The target, a DUF1697 domain-containing protein, posed a problem of mixed chemistry. Its site placed charged and polar groups, which are costly to bury without partners, beside hydrophobic side chains that a binder could gain from covering. A 65-residue minibinder had to accommodate both. All structures and changes in binding described here came from prediction, not measurement.

Target sequence: MDYIALLRGINVGNSIKINMKELKTLFEQCGFSNVSTYINSGNVIFKSNDKKNSITENIEKALHITSGNEVKVLVKTKSEVVEIANSIPGDWQNNDDLKTDVAYLFESIDNENIINELPIKKEYIQVIYVKGALIWNVRREDYNKSHLNKIISHKAYKDMTIRNVNTARYLAKC

Starting binder: NKEEKERKKLLKEFKYYFKKFKKTKSEKYQEKLENILGKLKDLHDRYQFGGYPEAAHEFLKVYNQ

In silico complex, binder last:
Amino acid sequence: MDYIALLRGINVGNSIKINMKELKTLFEQCGFSNVSTYINSGNVIFKSNDKKNSITENIEKALHITSGNEVKVLVKTKSEVVEIANSIPGDWQNNDDLKTDVAYLFESIDNENIINELPIKKEYIQVIYVKGALIWNVRREDYNKSHLNKIISHKAYKDMTIRNVNTARYLAKC
Amino acid sequence: NKEEKERKKLLKEFKYYFKKFKKTKSEKYQEKLENILGKLKDLHDRYQFGGYPEAAHEFLKVYNQ
Repeated sequence: MDYIALLRGINVGNSIKINMKELKTLFEQCGFSNVSTYINSGNVIFKSNDKKNSITENIEKALHITSGNEVKVLVKTKSEVVEIANSIPGDWQNNDDLKTDVAYLFESIDNENIINELPIKKEYIQVIYVKGALIWNVRREDYNKSHLNKIISHKAYKDMTIRNVNTARYLAKC
Repeated sequence: NKEEKERKKLLKEFKYYFKKFKKTKSEKYQEKLENILGKLKDLHDRYQFGGYPEAAHEFLKVYNQ
């Protein structure tokens, strides 16, 4: 089965420092096949016959052994990534004028009520919930007016991993 | 070039307000930092400029104390 791993918080400050070649090797050593990475934000594409929970445990254990730090990993099937990407309105783009992100949700906050907990101002931003993700679209000039800038300080932030829509769409098509 | 000058200015402002936020934990300085981080994130997302990940990490480390 085809999977995508979304790593949270790598290659910053004093956190885990791991290059994409090392990350590929680490996944291969976990017994995964057809391993590739996309850009440096911790997107790993691979194949496995294992169950999602076993995959997640193995990756997090390997990252902890390598770095001595906890690295949170979200594992999704290719199918789940495709379904999320197909729910994104076609005119929601990431360009000089528009910012569109997919916030992939960990299980603990993966429900439609999460929208109501966020400090966002719906006058300035469009937000949708789908199983496994929040997706938002905002004019870049309105980013701070929308209070999207306040998500970093919200308790839900630790339970999401965010990618721009270009990355989300790439992961669905590869 | 223009965007890199803005990045440098934002990082300088981050450093200034972060020092004050560490001392006071004031909501005023938190709000300044959240605005600066939002702009740094925008530059990072569009141009792959550095600075945002480290700044966000430092902010969260203090904020979560």

The starting binder served as the first working design. Its second helix supplied salt bridges, while its third met the target's Val12, Ile152 and Tyr157. Each step made several substitutions in the working design and was compared with it.

## Step 1: Positions 30, 35 and 46

Q30S, N35W and R46Y replaced a glutamine grazing target Ser153, an asparagine hydrogen-bonded to target Asn144 and Asn149, and an arginine paired with target Asp96. Predicted affinity was much lower, and no reliable pose emerged. Lost polar partnerships may have contributed.

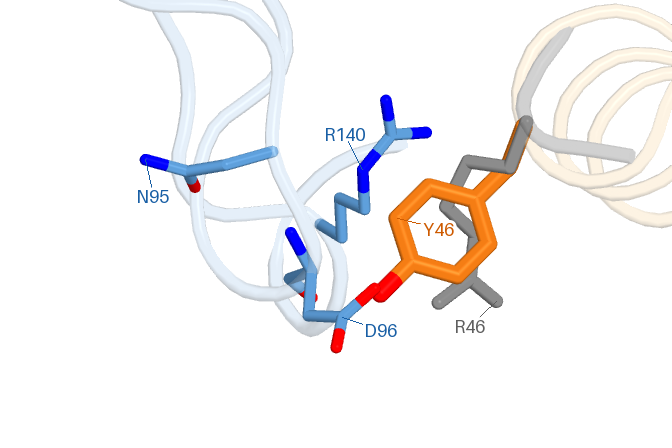
R46Y overlaid on the earlier pose near Asn95, Asp96 and Arg140, with the old side chain gray, the new orange and target residues blue. In every panel, a dashed line is a polar contact in that particular model; the discussion ignores those that don't recur across predictions.

## Step 2: Positions 18, 49 and 57

F18L, F49E and H57Q altered residues without persistent target contacts. The predicted effect was positive, and this variant became the working design. Gln57 lay against target Asn14 and Ser15 and hydrogen-bonded to their backbone, while Leu18 and Glu49 remained unengaged. Binder Leu37 also reached target Ile152, although Arg46 exchanged its salt bridge with target Asp96 for a backbone hydrogen bond. Glutamine's flexible amide plausibly suited the exposed loop backbone, but its contribution was not isolated.

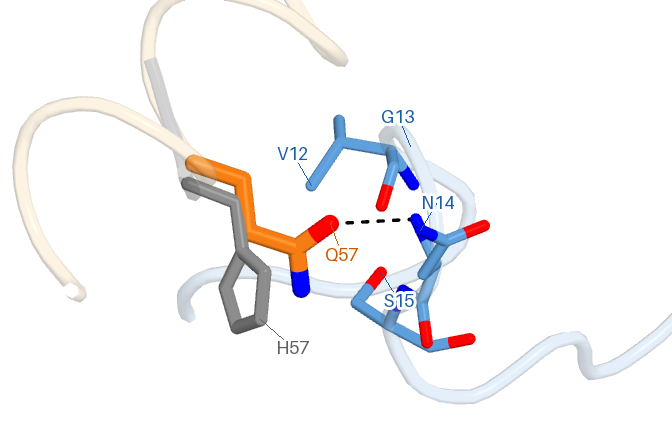
H57Q beside target Val12, Gly13, Asn14 and Ser15.

## Step 3: Positions 31, 42 and 53

E31I, D42Q and P53T changed a glutamate brushing target Lys150, an aspartate paired with target Arg140, and a proline against target Val12. The modelled interface deteriorated sharply, leaving the binder's placement uncertain. Removing two acids from beside basic residues was one possible cause.

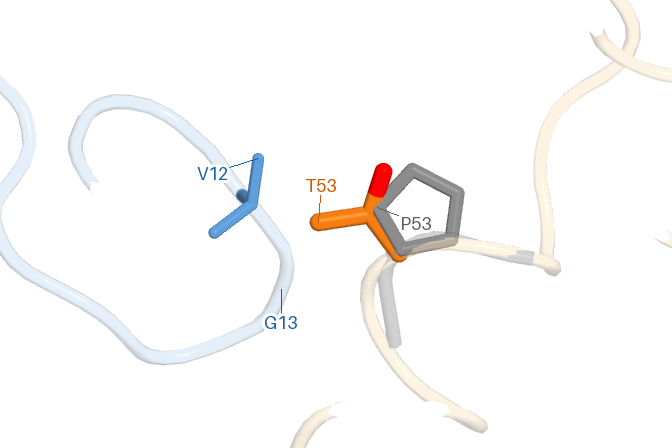
P53T overlaid on the earlier pose near target Val12 and Gly13.

## Step 4: Positions 34, 37 and 59

E34Y removed a salt bridge to target Lys150 and hydrogen-bonding partners for Asn149 and Ser153; L37Y and F59M changed residues against target Ile152. The predicted effect was strongly negative, with no dependable pose. Tyrosine could not supply glutamate's charge, and two new rings may have crowded the helix face.

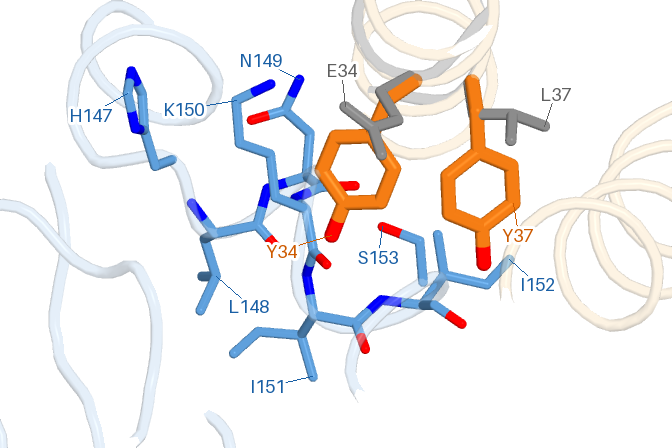
E34Y and L37Y overlaid on the earlier pose near target Asn149, Lys150, Ile152 and Ser153.

## Step 5: Positions 50, 52 and 58

Y52F removed the hydroxyl from a ring skimming target Ile152, while G50P and E58K changed residues without lasting contacts. Predicted affinity was much higher, and all three were carried forward.

The pose shifted, and Phe52 rested against target Ile10 and Ile152. Binder Lys41 left the like-charged target Lys99 and hydrogen-bonded to the backbone of Ile162, while binder Glu34 and Asn35 lost backbone hydrogen bonds to the target. A wholly nonpolar ring probably suited the isoleucines. Pro50 and Lys58 made no stable contacts, though proline may have stiffened the binder's loop, so the credit could not be divided.

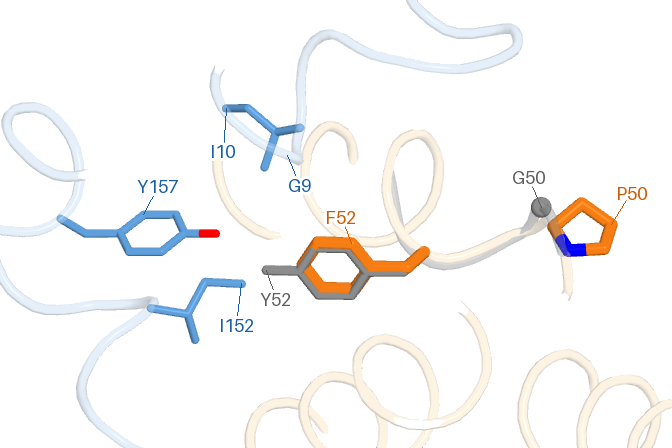
Y52F and G50P near target Ile10, Ile152 and Tyr157, with the old binder overlaid on the new pose.

## Step 6: Positions 31, 45 and 54

E31Q, D45Y and E54Q removed three acids, which respectively paired with target Lys150, grazed Ser41 and Asn164, and hydrogen-bonded to the Asn14 backbone. Predicted affinity fell steeply, and the pose was unresolved. Amides preserved glutamate's shape, so lost charge or tyrosine's bulk seemed likelier causes.

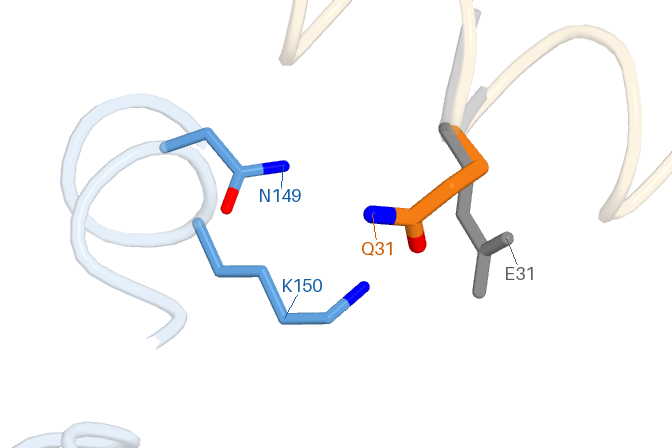
E31Q overlaid on the earlier pose near target Asn149 and Lys150.

## Step 7: Positions 48, 53 and 60

Q48G, P53A and L60A trimmed residues lying against target Ile39 and Asn40, Ile10 and Val12, and Ile152 and Tyr157, respectively. The modelled interface deteriorated greatly, and no trustworthy pose was found. The smaller residues presumably covered too little hydrophobic surface.

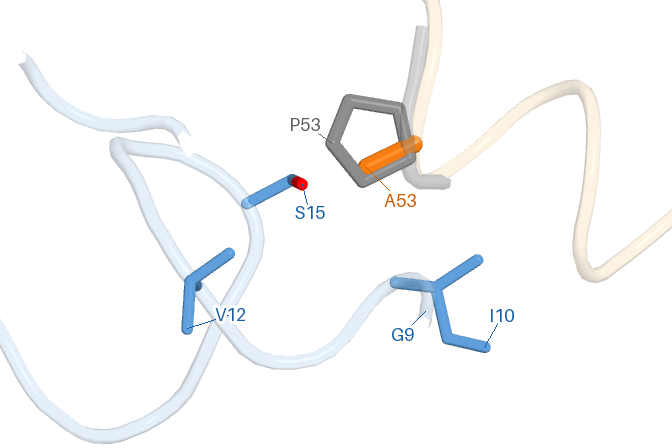
P53A near target Ile10 and Val12.

## Step 8: Positions 44, 53 and 54

H44S and E54S shortened hydrogen-bonding partners of target Asn40 and Asn14, and P53A replaced the proline spanning target Ile10 and Val12. The predicted effect was heavily negative. Ser44 lost contact, Ala53 retained only Ile10, and Ser54 touched Asn14 without a hydrogen bond. Binder Asp45 also approached the like-charged target Asp101. The replacements apparently lacked reach.

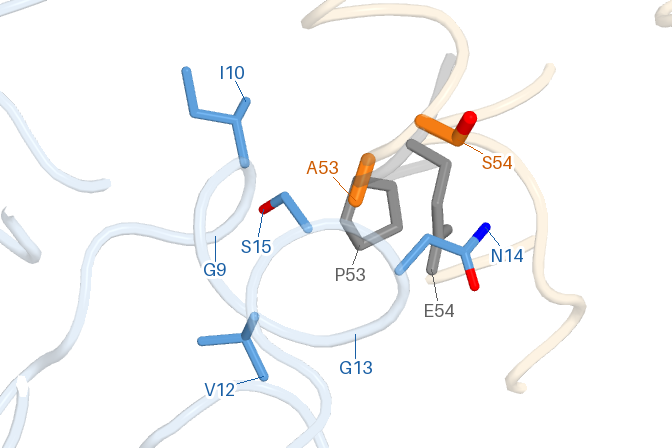
P53A and E54S beside target Ile10, Val12 and Asn14.

## Step 9: Positions 34, 45 and 48

E34I, D45Y and Q48S replaced a glutamate paired with target Lys150, an aspartate at the edge of target Ser41 and Asn164, and a glutamine hydrogen-bonded to the target's Asn40 backbone. Predicted affinity was far lower, with the pose in doubt. Isoleucine offered lysine no charge, and serine may have been too short.

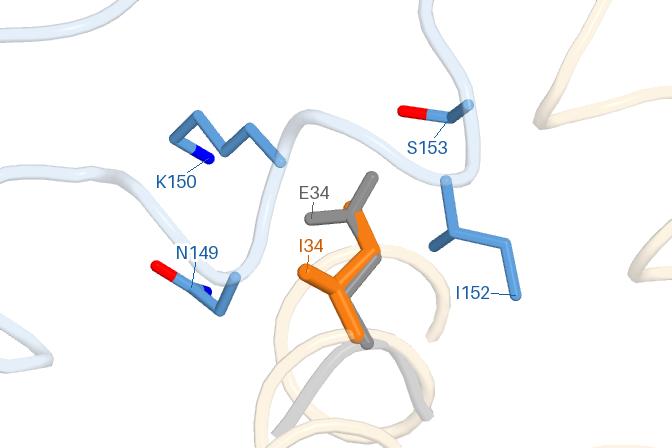
E34I overlaid on the earlier pose near target Asn149, Lys150 and Ser153.

## Step 10: Positions 31, 34 and 46

E31A and E34K changed both partners of target Lys150, and R46E reversed the charge facing target Asp96, a pairing present again in the working design. The modelled interface deteriorated severely and could not be placed reliably. Attraction had probably turned to repulsion at both sites.

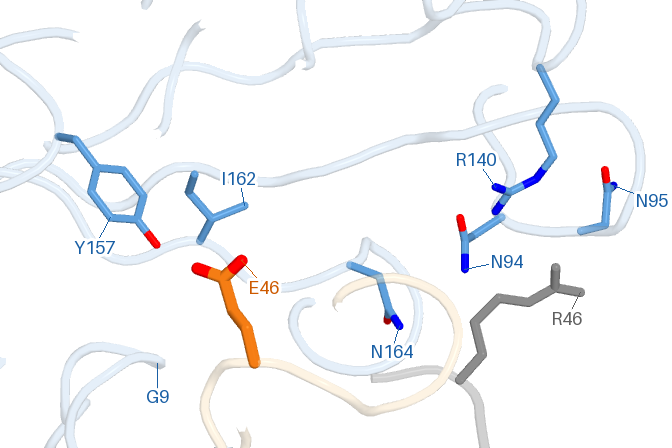
R46E overlaid on the earlier pose near target Asn94, Asn95 and Arg140.

## Step 11: Positions 37, 41 and 44

L37F, K41N and H44T altered the binder's contacts with target Ile152, Ile162 and Asn40, respectively. A large negative effect was predicted, without a credible pose. The shorter polar residues may have missed their hydrogen bonds, or phenylalanine may have fitted poorly.

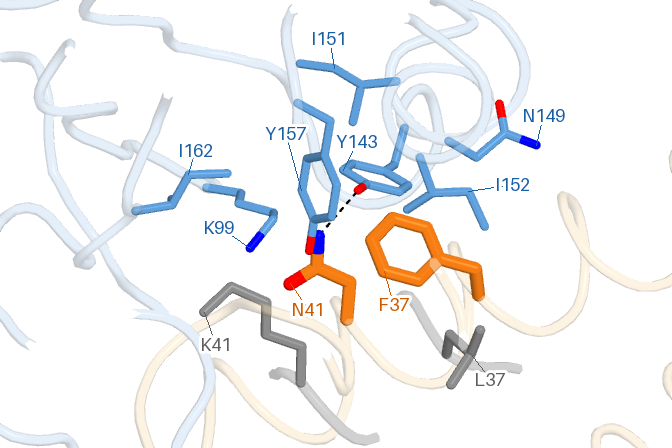
L37F and K41N near target Ile152, Tyr157 and Ile162.

## Step 12: Positions 48, 52 and 60

Q48A removed the amide beside target Asn40, F52V the ring against target Ile10 and Ile152, and L60F the leucine against target Ile152 and Tyr157. Predicted affinity dropped markedly, and the binder's position was unclear. Positions 52 and 60 stayed nonpolar, suggesting that shape mattered, although the lost amide could also have been responsible.

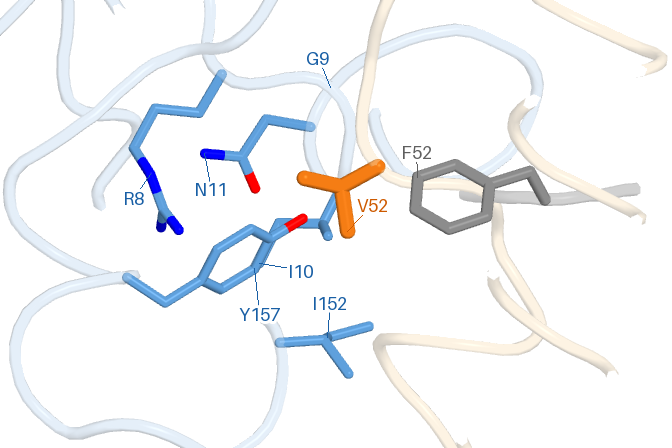
F52V overlaid on the earlier pose near target Ile10, Ile152 and Tyr157.

## Step 13: Positions 44, 48 and 53

H44Q and Q48G changed two partners of target Asn40, and P53A again replaced the proline over target Ile10 and Val12. The modelled interface deteriorated substantially. Gln44 and Gly48 made no lasting contact, Ala53 kept only Val12, and binder Ala56 and Gln57 lost contacts with target Ile10. As in step 8, alanine seemed unable to span both of proline's partners.

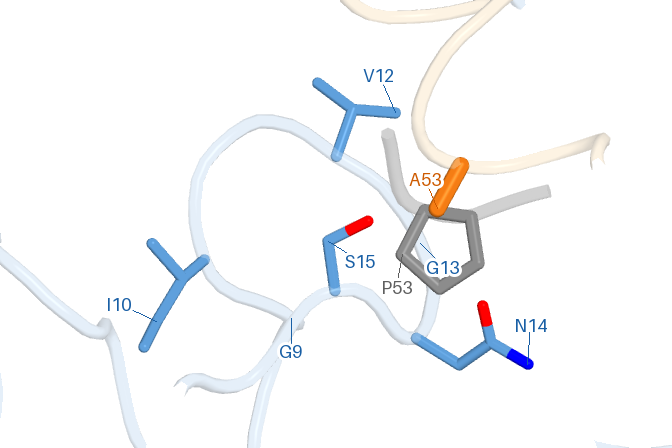
P53A beside target Ile10, Val12 and Asn14.

## Step 14: Positions 31, 46 and 54

E31P and R46F removed salt bridges to target Lys150 and Asp96, while E54D shortened the partner of target Asn14. Predicted affinity was much lower, and no pose was convincing. Beyond the lost charges, proline may have disturbed the second helix.

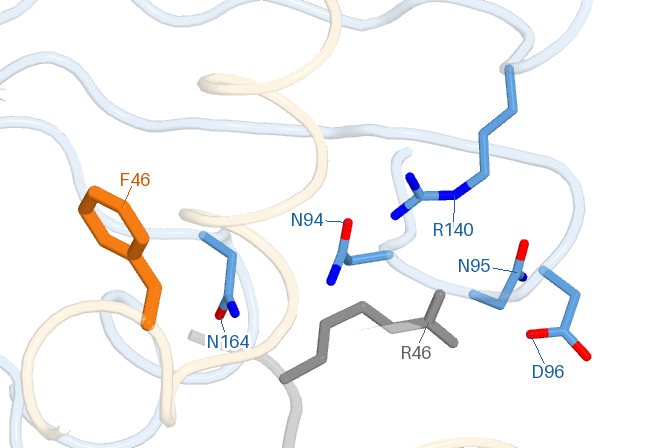
R46F overlaid on the earlier pose near target Asn95, Asp96 and Arg140.

## Step 15: Positions 44, 59 and 60

H44Y, F59E and L60V changed residues touching target Asn40, Ser153, and the Ile152–Tyr157 pair, respectively. The predicted effect was strongly negative, and the pose indeterminate. A charge beside the hydrophobic patch and reduced coverage by valine were both plausible penalties.

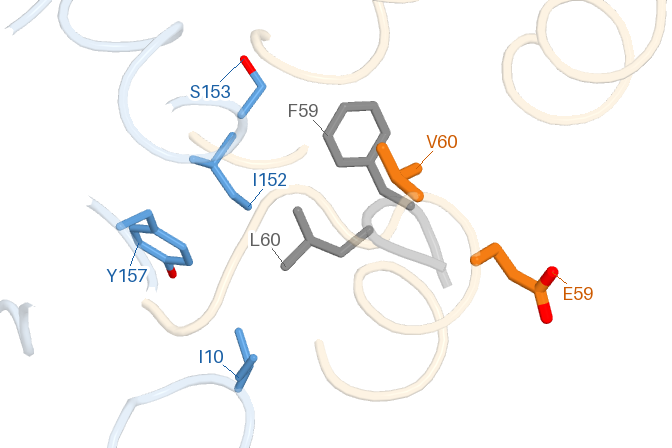
L60V and F59E overlaid on the earlier pose near target Ile152, Ser153 and Tyr157.

## Step 16: Positions 34, 46 and 53

E34R, R46F and P53A replaced the partners of target Lys150, Asp96, and Ile10 and Val12, respectively. The modelled interface deteriorated badly, with no secure placement. Arg34 probably repelled Lys150, compounding the other losses.

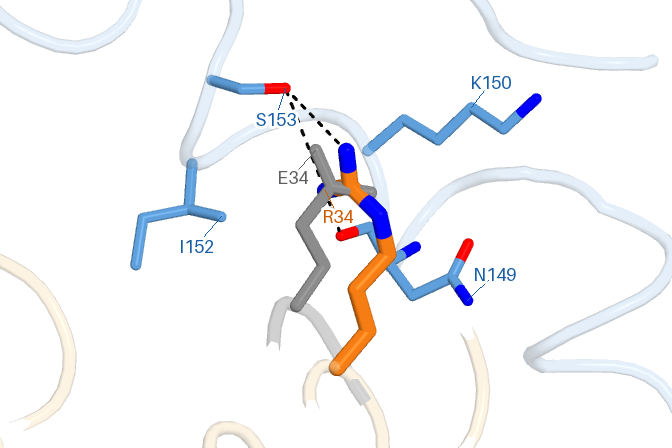
E34R near target Asn149, Lys150 and Ser153.

## Step 17: Positions 46, 56 and 57

R46W removed the arginine paired with target Asp96; A56H and Q57V changed an alanine against target Ile10 and a glutamine now hydrogen-bonded to its backbone. Predicted affinity was far lower, and the pose unreliable. Histidine may have crowded Ile10, while valine's side chain could not hydrogen-bond.

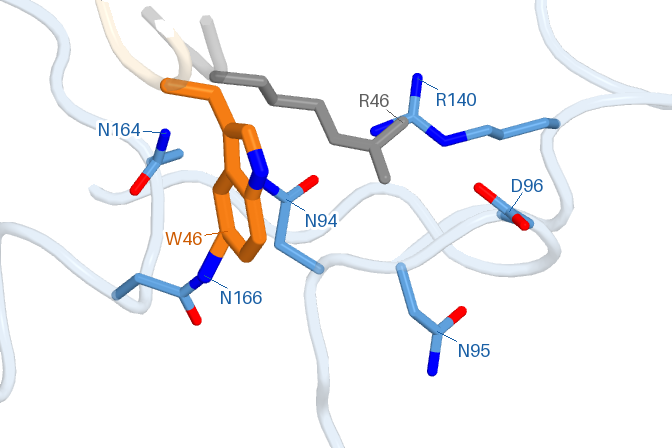
R46W near target Asn95, Asp96 and Arg140.

## What the predictions favored

The best design came from step 5 and carried F18L, F49E, G50P, Y52F, H57Q and E58K. Its predicted affinity was far higher than the starting binder's, and its interface was modelled with confidence.

Best design: NKEEKERKKLLKEFKYYLKKFKKTKSEKYQEKLENILGKLKDLHDRYQEPGFPEAAQKFLKVYNQ

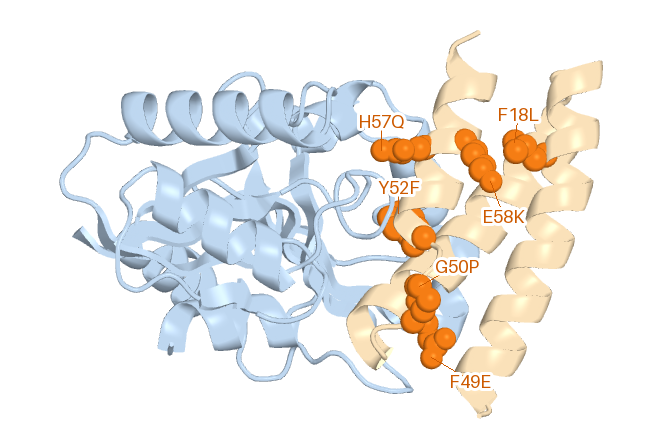
The whole final complex, with the target pale blue, the binder pale orange and side chains differing from the start as orange spheres.

Because substitutions always came in groups, preferences at single positions remained inferences. The predictions favored closely fitted nonpolar residues over the target's Ile10, Val12, Ile152 and Tyr157, supplied by binder Leu37, Phe52, Pro53, Ala56 and Leu60, with aromatic Phe59 and Tyr63 against target Ser153.

Around this patch, they favored acids at binder positions 31 and 34 for target Lys150, an acid at 42 for Arg140, and arginine at 46 for Asp96. Polar side chains with sufficient reach completed the interface: binder His44 and Gln48 met target Asn40, while binder Lys41, Glu54 and Gln57 reached the target backbone at Ile162, Asn14 and Ile10. The predictions disfavored combinations that removed or reversed the paired charges, shortened these polar side chains, trimmed the hydrophobic contacts, or put bulky rings in place of smaller interface residues.